The target is a SET domain-containing protein-lysine N-methyltransferase from Alphaproteobacteria.

Target sequence: MMTVRAQLKESPIEGIGVFAAEPVKAGQVVWEFNPDFDKEISREFYEAATGRLREYLDRYSYFKPGDDSVLVLEGDEGRYLNHTSKPNTDFSGWPVAVALRDIAVGEEITCDYSTFCPGFELY

Starting binder sequence: SEKEKVFKLAYEILRESDNSEEILSKASELKSDPEKKEAAEILEDLIENEKKSIKSVFHYVSKKLRELAQ

The predicted pose of the binder on its target:
């Protein structure tokens, strides 16, 4: 879940983005997986899913880093975090993400999806 | 596998791009290369024909890679 106050707004990147609602310091934790809050979906359930459910899971869920039998669907604003090649957060330490630099109120919080999704090495 | 190579190339394009215009521009440049054409066509189909967001395309391609790598 997001561990900083965030607001959903229209994003110049695409669609809805996540914006800081409080000042964030470099190195501050901005997101942490919470197994009591964030949803874990079995791979079997995902593979059997159809229609709007499947479309939603395709868009917002990802395989859990280190566990191909489970997908993660984040429980809050975190599912809307947009990708950039030069993000202001670091998700490579999944299940914890930190700010790479100070993030001002009203600034979009972004990540590099490749650091946690797919959760495997491509080399 | 040949399928895995195709999705790896699509994934690299997605990772390096910051918007749909950039993805489509890179895909267009690759269509003249027979080894890269299929990756370009997958990205174009998902974005232009299926109207999927970058978020959806990224997660779809990532899941395909994970499935192909077992």
């Amino acid at each position: 879940m997001m561990t900083v106050r965030a607001q959903l707004k229209e994003s110049p990147i695409e669609g809805i983005g996540v914006f800081a609602a409080e000042p964030v310091k470099a190195g501050q934790v901005v997101w942490e997986f919470n197994p009591d809050f964030d949803k874990e979906i079995s791979r079997e359930f995902y593979e059997a899913a159809t229609g709007r459910l499947r479309e939603y899971l395709d868009r917002y869920s990802y395989f859990k880093p280190g566990d191909d039998s489970v997908l993660v669907l984040e429980g809050d604003e975190g599912r809307y975090l947009n990708h950039t090649s030069k993000p202001n957060t670091d998700f490579s330490g999944w299940p914890v993400a930190v700010a790479l630099r100070d993030i001002a109120v009203g600034e979009e919080i972004t990540c590099d999806y490749s650091t946690f999704c797919p959760g495997f090495e491509l080399y | 596998s040949e399928k895995e190579k195709v999705f790896k190339l699509a994934y690299e394009i997605l990772r390096e791009s910051d918007n749909s215009e950039e993805i489509l521009s890179k895909a267009s440049e690759l269509k003249s290369d027979p080894e890269k054409k299929e990756a370009a066509e997958i990205l174009e189909d998902l974005i232009e024909n299926e109207k999927k967001s970058i978020k959806s395309v990224f997660h779809y391609v990532s899941k395909k890679l994970r499935e192909l790598a077992q």

Every structure and outcome here reflects a computed view of the interface, not a laboratory measurement.

When it comes to His59→Leu, in the binder's fourth helix, predicted binding stays about where it was. The histidine lies against target Tyr60, Tyr62, Tyr113 and Cys117, whereas leucine reaches only Tyr60 and Tyr113. Nonpolar contact with these two rings may be enough. The starting design remains the reference, the best design so far, from which each variant is made.

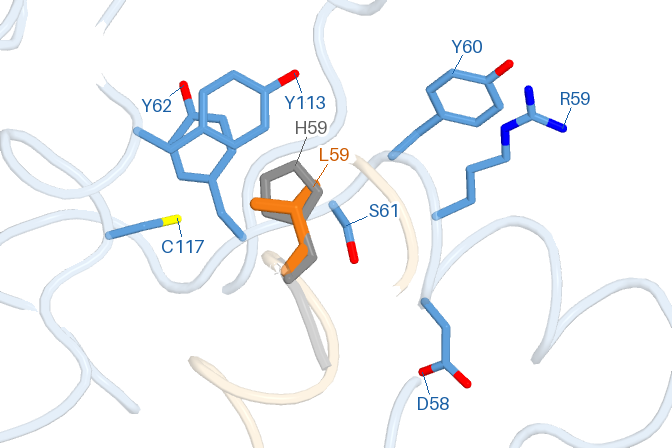
His59→Leu, with the old side chain gray, the new one orange, and target residues including Tyr60, Tyr62 and Tyr113 blue. Only one of the repeated predictions is pictured each time, with dashes for its possible hydrogen bonds; the text counts only contacts that most of the models share.

As far as predicted binding goes, pairing Asp18→His with Lys55→Tyr is highly detrimental. Asp18, in a binder loop, hydrogen-bonds to target Ser85. Lys55, on the fourth helix, lies among target Tyr60, Tyr80 and Tyr113 and bonds to the backbone of Tyr80 and Leu81. The variant cannot be placed reliably on the target, and the pair does not reveal which replacement is responsible.

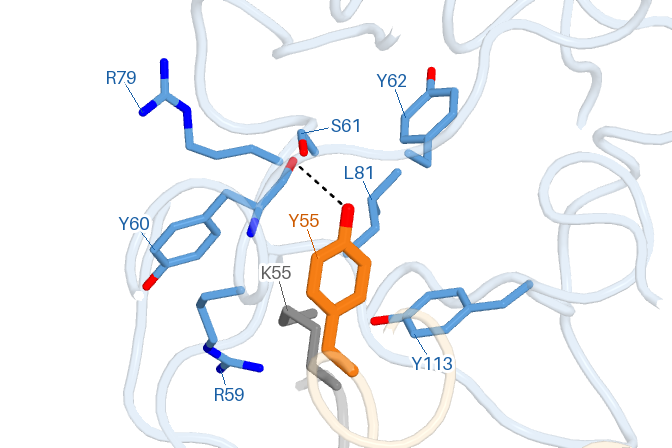
Lys55→Tyr beside target Tyr60, Leu81 and Tyr113.

Once Ile54→Gln and Lys55→Val are introduced, the modelled interaction weakens. Gln54 gives up isoleucine's contacts with target Glu14 and only grazes Gly15 and Ile16. Val55 touches target Arg59 and Tyr60 but makes none of lysine's hydrogen bonds. Either loss could matter.

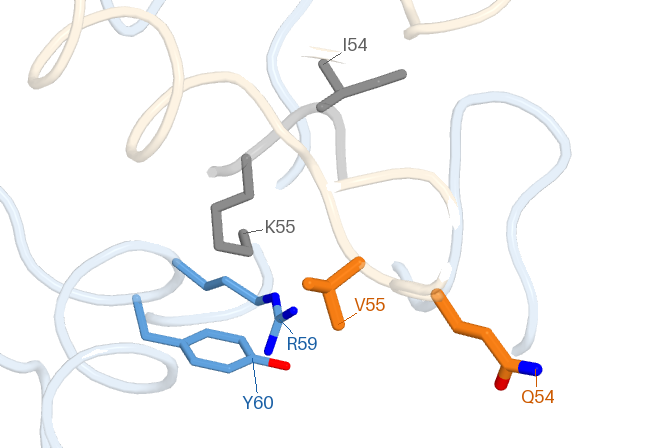
Lys55→Val and Ile54→Gln with target Arg59 and Tyr60, the old binder overlaid on the new pose.

If Phe58→Ser and Glu67→Asp are made in the fourth helix, predicted binding falls sharply, and no dependable arrangement of the complex emerges. Phe58 ordinarily rests against target His83, Tyr113 and Ser114, while Glu67 sits near the like-charged target Glu47. Losing a broad aromatic surface seems the likelier cause, though neither replacement is isolated.

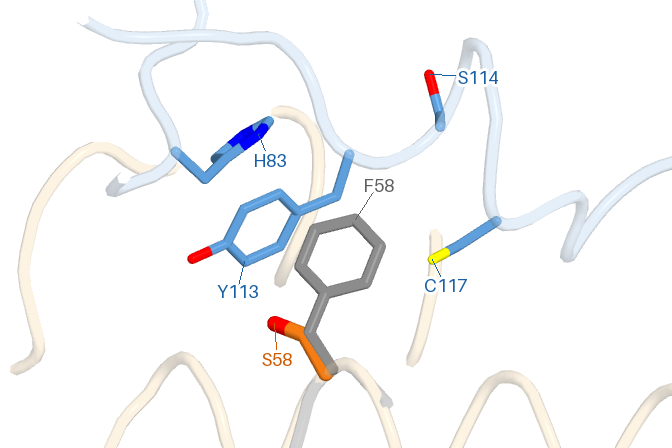
Phe58→Ser with target His83, Tyr113, Ser114 and Cys117.

Arg15→Tyr, applied to the first helix, is predicted to yield a looser binder. Both residues touch target Ser114 and bond through their backbone to target His83, so these contacts do not explain the decline. Elsewhere, binder His59 loses touch with target Tyr113.

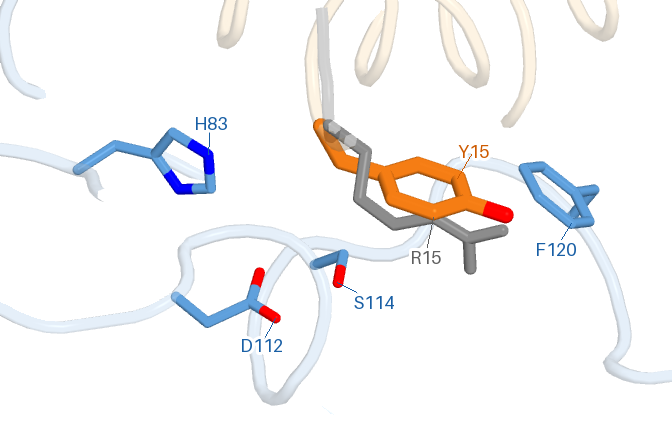
Arg15→Tyr near target His83, Asp112, Ser114 and Phe120.

Lys55→Ile in the binder weakens predicted binding. Of the three target tyrosines around the lysine, isoleucine touches only Tyr113, and the position's hydrogen bonds disappear. The pocket appears to need more than hydrocarbon: lysine offers both a slender chain to lie between rings and an amino group to donate hydrogen bonds.

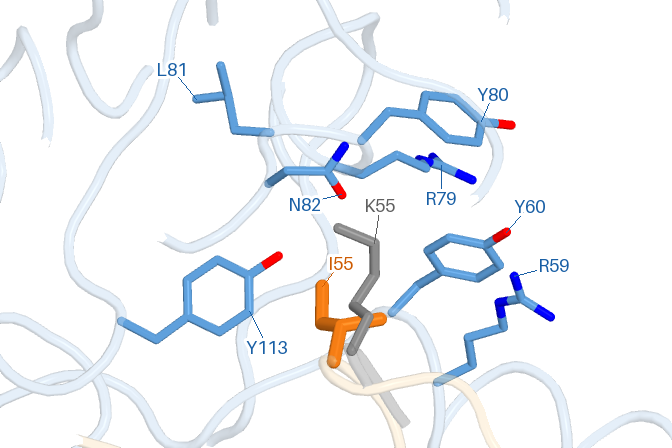
Lys55→Ile among target Tyr60, Tyr80, Leu81 and Tyr113.

When it comes to Arg15→Asn, computed binding gets worse. Asparagine gains a hydrogen bond to target Ser114 but loses the packing there and the backbone bond to target His83. One short polar contact apparently does not make up for what arginine supplies.

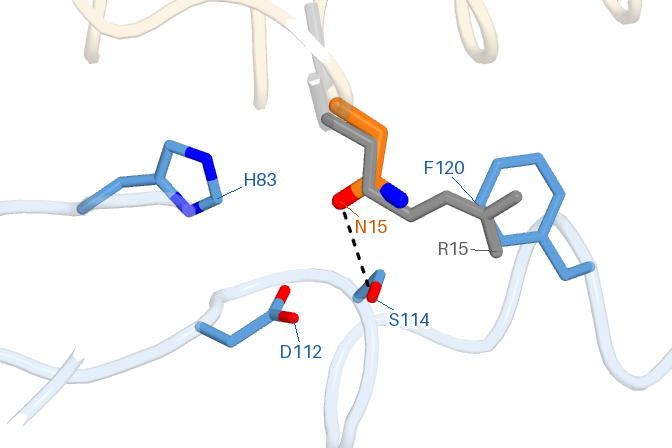
Arg15→Asn near target His83, Asp112, Ser114 and Phe120.

For predicted binding, Lys55→Tyr alone is severely detrimental. The binder again finds no trustworthy placement, plausibly because a bulky ring cannot follow lysine between the target's tyrosines. This replacement is enough to account for the earlier result with Asp18→His, whose own effect remains unknown.

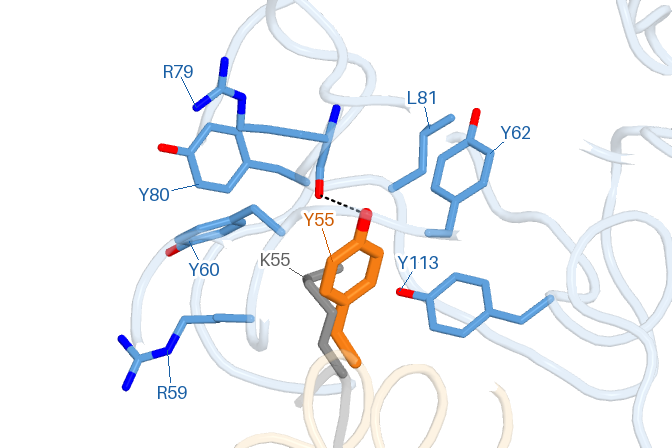
Lys55→Tyr among target Tyr60, Tyr80 and Tyr113.

Once Arg66→Val is introduced near the end of the fourth helix, the modelled interaction strengthens. Valine keeps arginine's packing against target Phe63, Asp68, Pro118 and Phe120, while surrendering a salt bridge to Asp68 and a hydrogen bond to the target's Lys64 backbone. A compact nonpolar group may suit this largely hydrophobic patch better. Binder Ser62 also gains contact with target Pro118, and binder Glu67 no longer lies close to target Glu47. This variant becomes the reference.

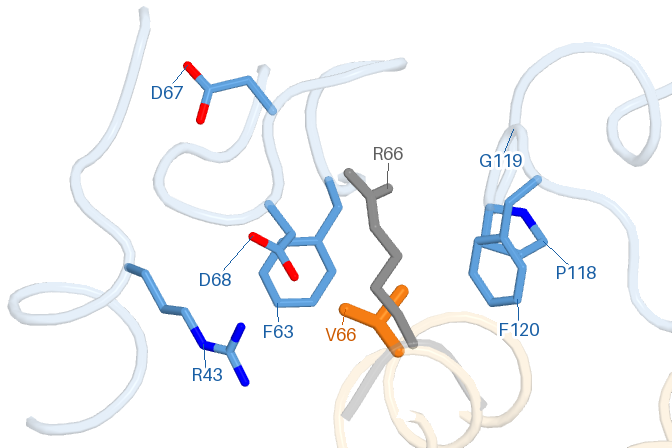
Arg66→Val with target Phe63, Asp68, Pro118 and Phe120.

If Glu67→Leu is made in the new reference, predicted binding goes down. Glutamate only brushes target Arg43, whereas leucine settles against target Glu47 and Phe63. However, binder Tyr11, on the first helix, loses its packing with target Cys117, Pro118 and Leu122. That distant loss may outweigh the local gain.

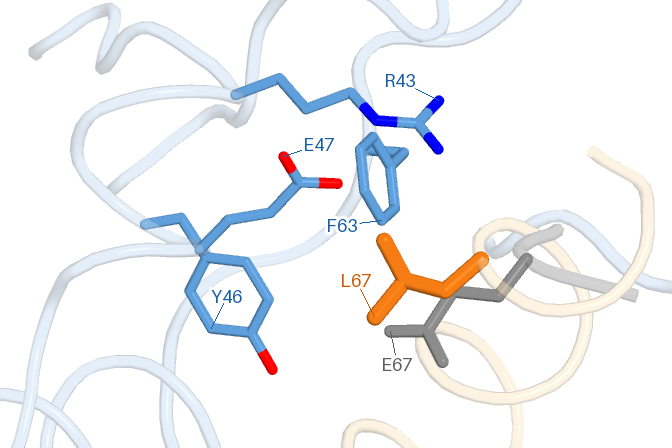
Glu67→Leu beside target Arg43, Tyr46, Glu47 and Phe63.

Glu48→Leu and His59→Arg, applied together, are expected to yield a looser binder. Position 48, on the third helix, has no lasting target contact in either form. In the current reference, His59 bonds to the backbone of target Arg59 and Ser61 and touches Arg59, Tyr60 and Tyr113. The incoming arginine keeps only the first bond and the Tyr60 contact. Positive charge beside the target's own arginine may be unwelcome, although an effect of Leu48 cannot be excluded.

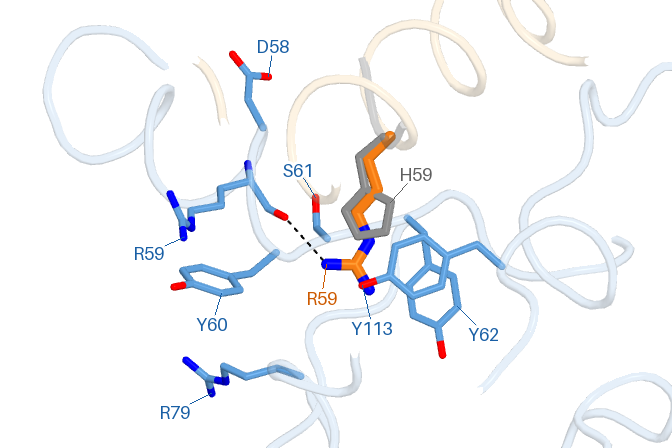
Binder His59→Arg with target Arg59, Tyr60, Ser61 and Tyr113.

Ser53→Ile, in the loop before the binder's fourth helix, weakens computed binding. Isoleucine leans on target Glu14 and Arg59, which serine scarcely reaches. Yet binder Tyr11 again loses its packing with target Cys117, Pro118 and Leu122, suggesting that added bulk in one place can unsettle another.

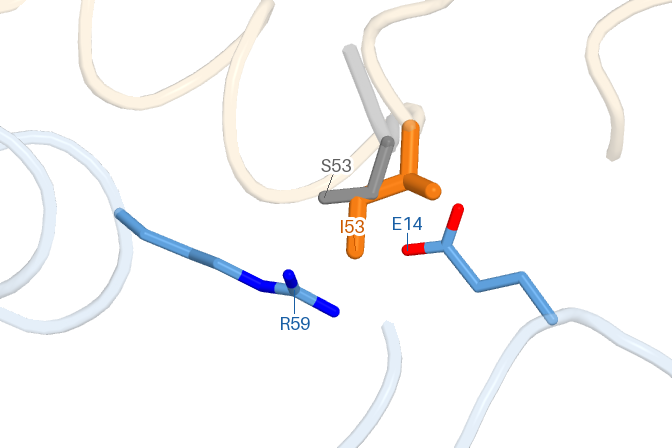
Ser53→Ile beside target Glu14 and Arg59.

When it comes to Lys63→Gln, predicted binding gets worse. This fourth-helix lysine runs past target Tyr46, Phe63 and Leu71 and bonds to the backbone of Leu57, Asp58 and Ser61. Glutamine retains both aromatic contacts and bonds to target Tyr46, but loses the backbone bonds and Leu71. A shorter, neutral amide is probably a poorer partner for clustered carbonyl oxygens.

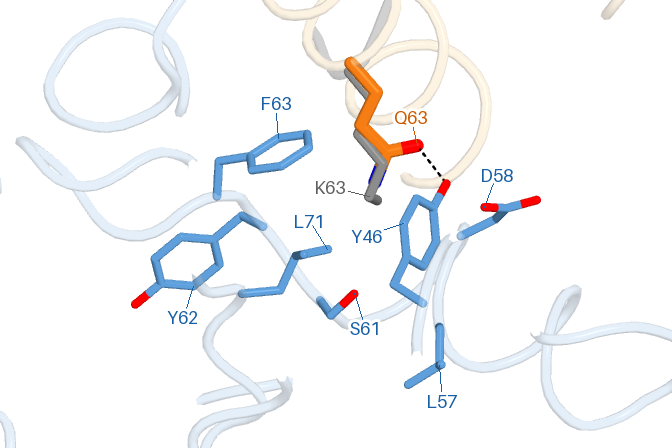
Lys63→Gln with target Tyr46, Leu57, Asp58, Ser61 and Phe63.

As far as predicted binding goes, Gln70→Glu is roughly neutral. The binder's terminal glutamine has no consistent partner, while glutamate forms a salt bridge with target Arg43 but also approaches target Asp68. Attraction and repulsion may cancel, and the reference is unchanged.

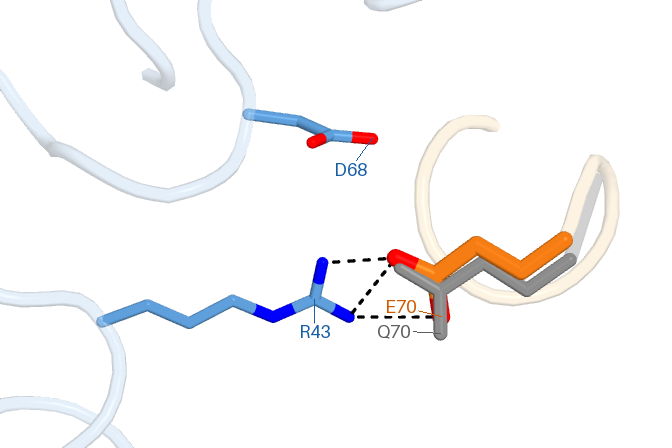
Gln70→Glu with target Arg43 and Asp68.

Once Tyr11→Phe and Asp18→Glu are introduced, the modelled interaction weakens. Lacking a hydroxyl, Phe11 makes no bond to the backbone of target Cys117. It keeps target Ser114 but trades packing with Cys117, Pro118 and Leu122 for Phe120. Glu18 preserves the bonds to target Ser85 and adds one to Thr84. The contacts point toward position 11, without separating the two effects.

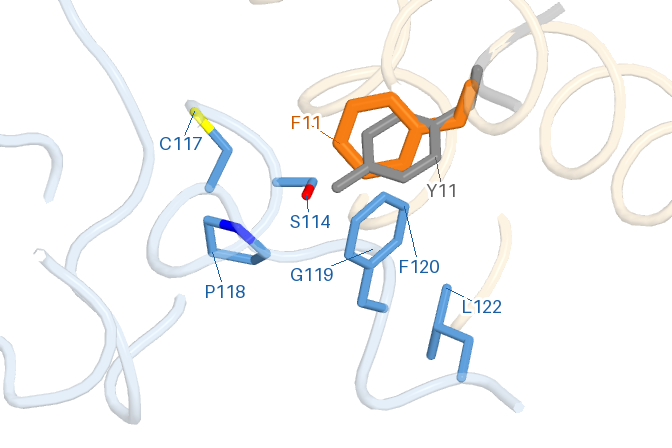
Tyr11→Phe near target Ser114, Cys117, Pro118 and Phe120.

If Leu65→Ile and Glu67→Leu are made together, predicted binding goes down. Leu67 again meets target Glu47 and Phe63, but Ile65 loses leucine's contact with target Leu122, and binder Val66 parts from target Phe120. Branching near the backbone may fit poorly at position 65, though Glu67→Leu is already unfavorable alone.

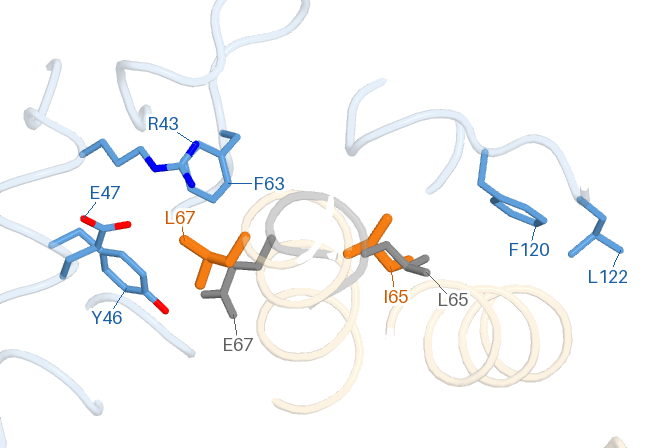
Glu67→Leu and Leu65→Ile with target Glu47, Phe63, Phe120 and Leu122.

Ile54→Lys and Lys55→Arg, applied to the reference, are predicted to yield a much looser binder. Lys54 shifts its packing from target Glu14 to His83. Arg55 stays among the target's tyrosines and keeps bonds to Tyr80, Asn82 and Tyr113, but loses the one to Leu81. Binder Tyr11 and Ser62 both lose target Pro118. The broader guanidinium group or the added charge may be at fault, but the contacts hardly explain so large a decline.

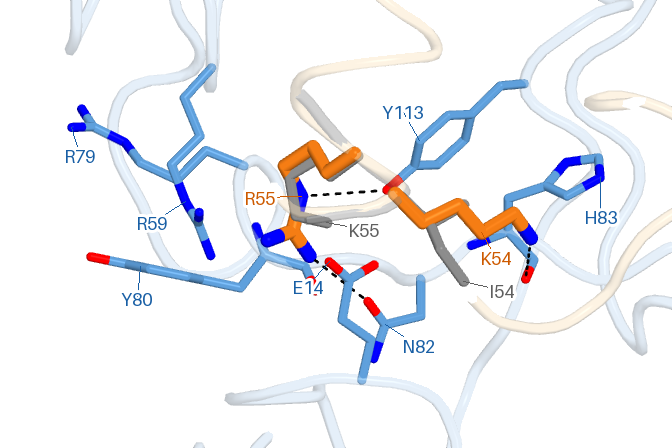
Lys55→Arg and Ile54→Lys with target Glu14, Tyr80, His83 and Tyr113.

Lys52→Met together with Glu67→Leu strengthens predicted binding, and both are carried into the reference. Lys52, in a binder loop, has no stable partner, whereas methionine lies against target Arg59. Binder Glu50 gains a salt bridge and a backbone hydrogen bond to that arginine, perhaps helped by the removal of a nearby positive charge. Leu67 meets target Glu47 and Phe63 as before. Since Leu67 alone is unfavorable, the gain presumably comes from Met52 or from the combination.

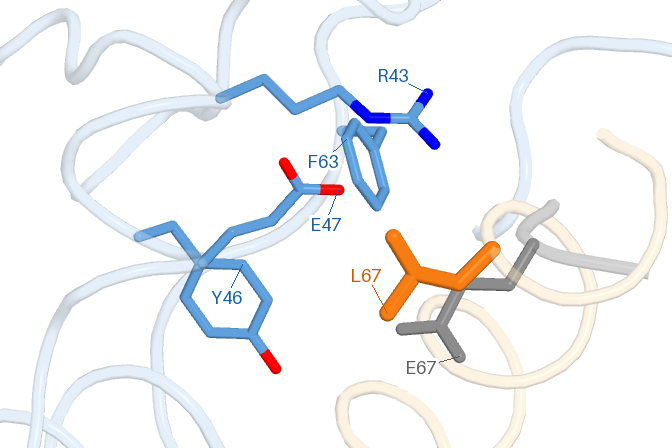
Glu67→Leu with target Arg43, Tyr46, Glu47 and Phe63.

The best design overall carries Lys52→Met, Arg66→Val and Glu67→Leu. Its interface is modelled with confidence, and it is predicted to bind far better than the starting design.

Final binder sequence: SEKEKVFKLAYEILRESDNSEEILSKASELKSDPEKKEAAEILEDLIENEKMSIKSVFHYVSKKLVLLAQ

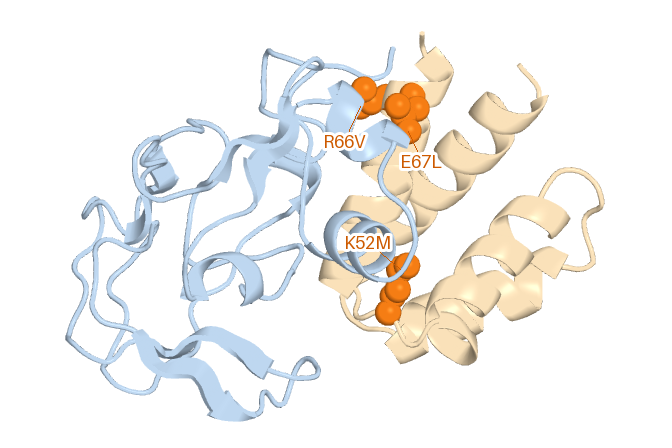
The final complex, with the target pale blue, the binder pale orange, and the replaced side chains Met52, Val66 and Leu67 as orange spheres.

The predictions favor a binder anchored by two lysines on its fourth helix: Lys55 among the target's tyrosines, and Lys63 reaching the backbone of target Leu57, Asp58 and Ser61. They also favor keeping Arg15 and, on the less direct evidence of paired replacements, the ring of Phe58 and the hydroxyl of Tyr11. Binder position 59 accepts histidine or leucine, and position 66 prefers compact valine to arginine against target Phe63 and Phe120. Nonpolar Met52 and Leu67 are favored as a pair.

They disfavor branched or aromatic side chains at binder position 55, and even arginine there when paired with Lys54. Glutamine at 63, isoleucine at 53 and leucine at 67 without Met52 also fare poorly. Added contact at the edge of the interface appears to be a poor trade when it costs Tyr11 its packing against target Cys117, Pro118 and Leu122.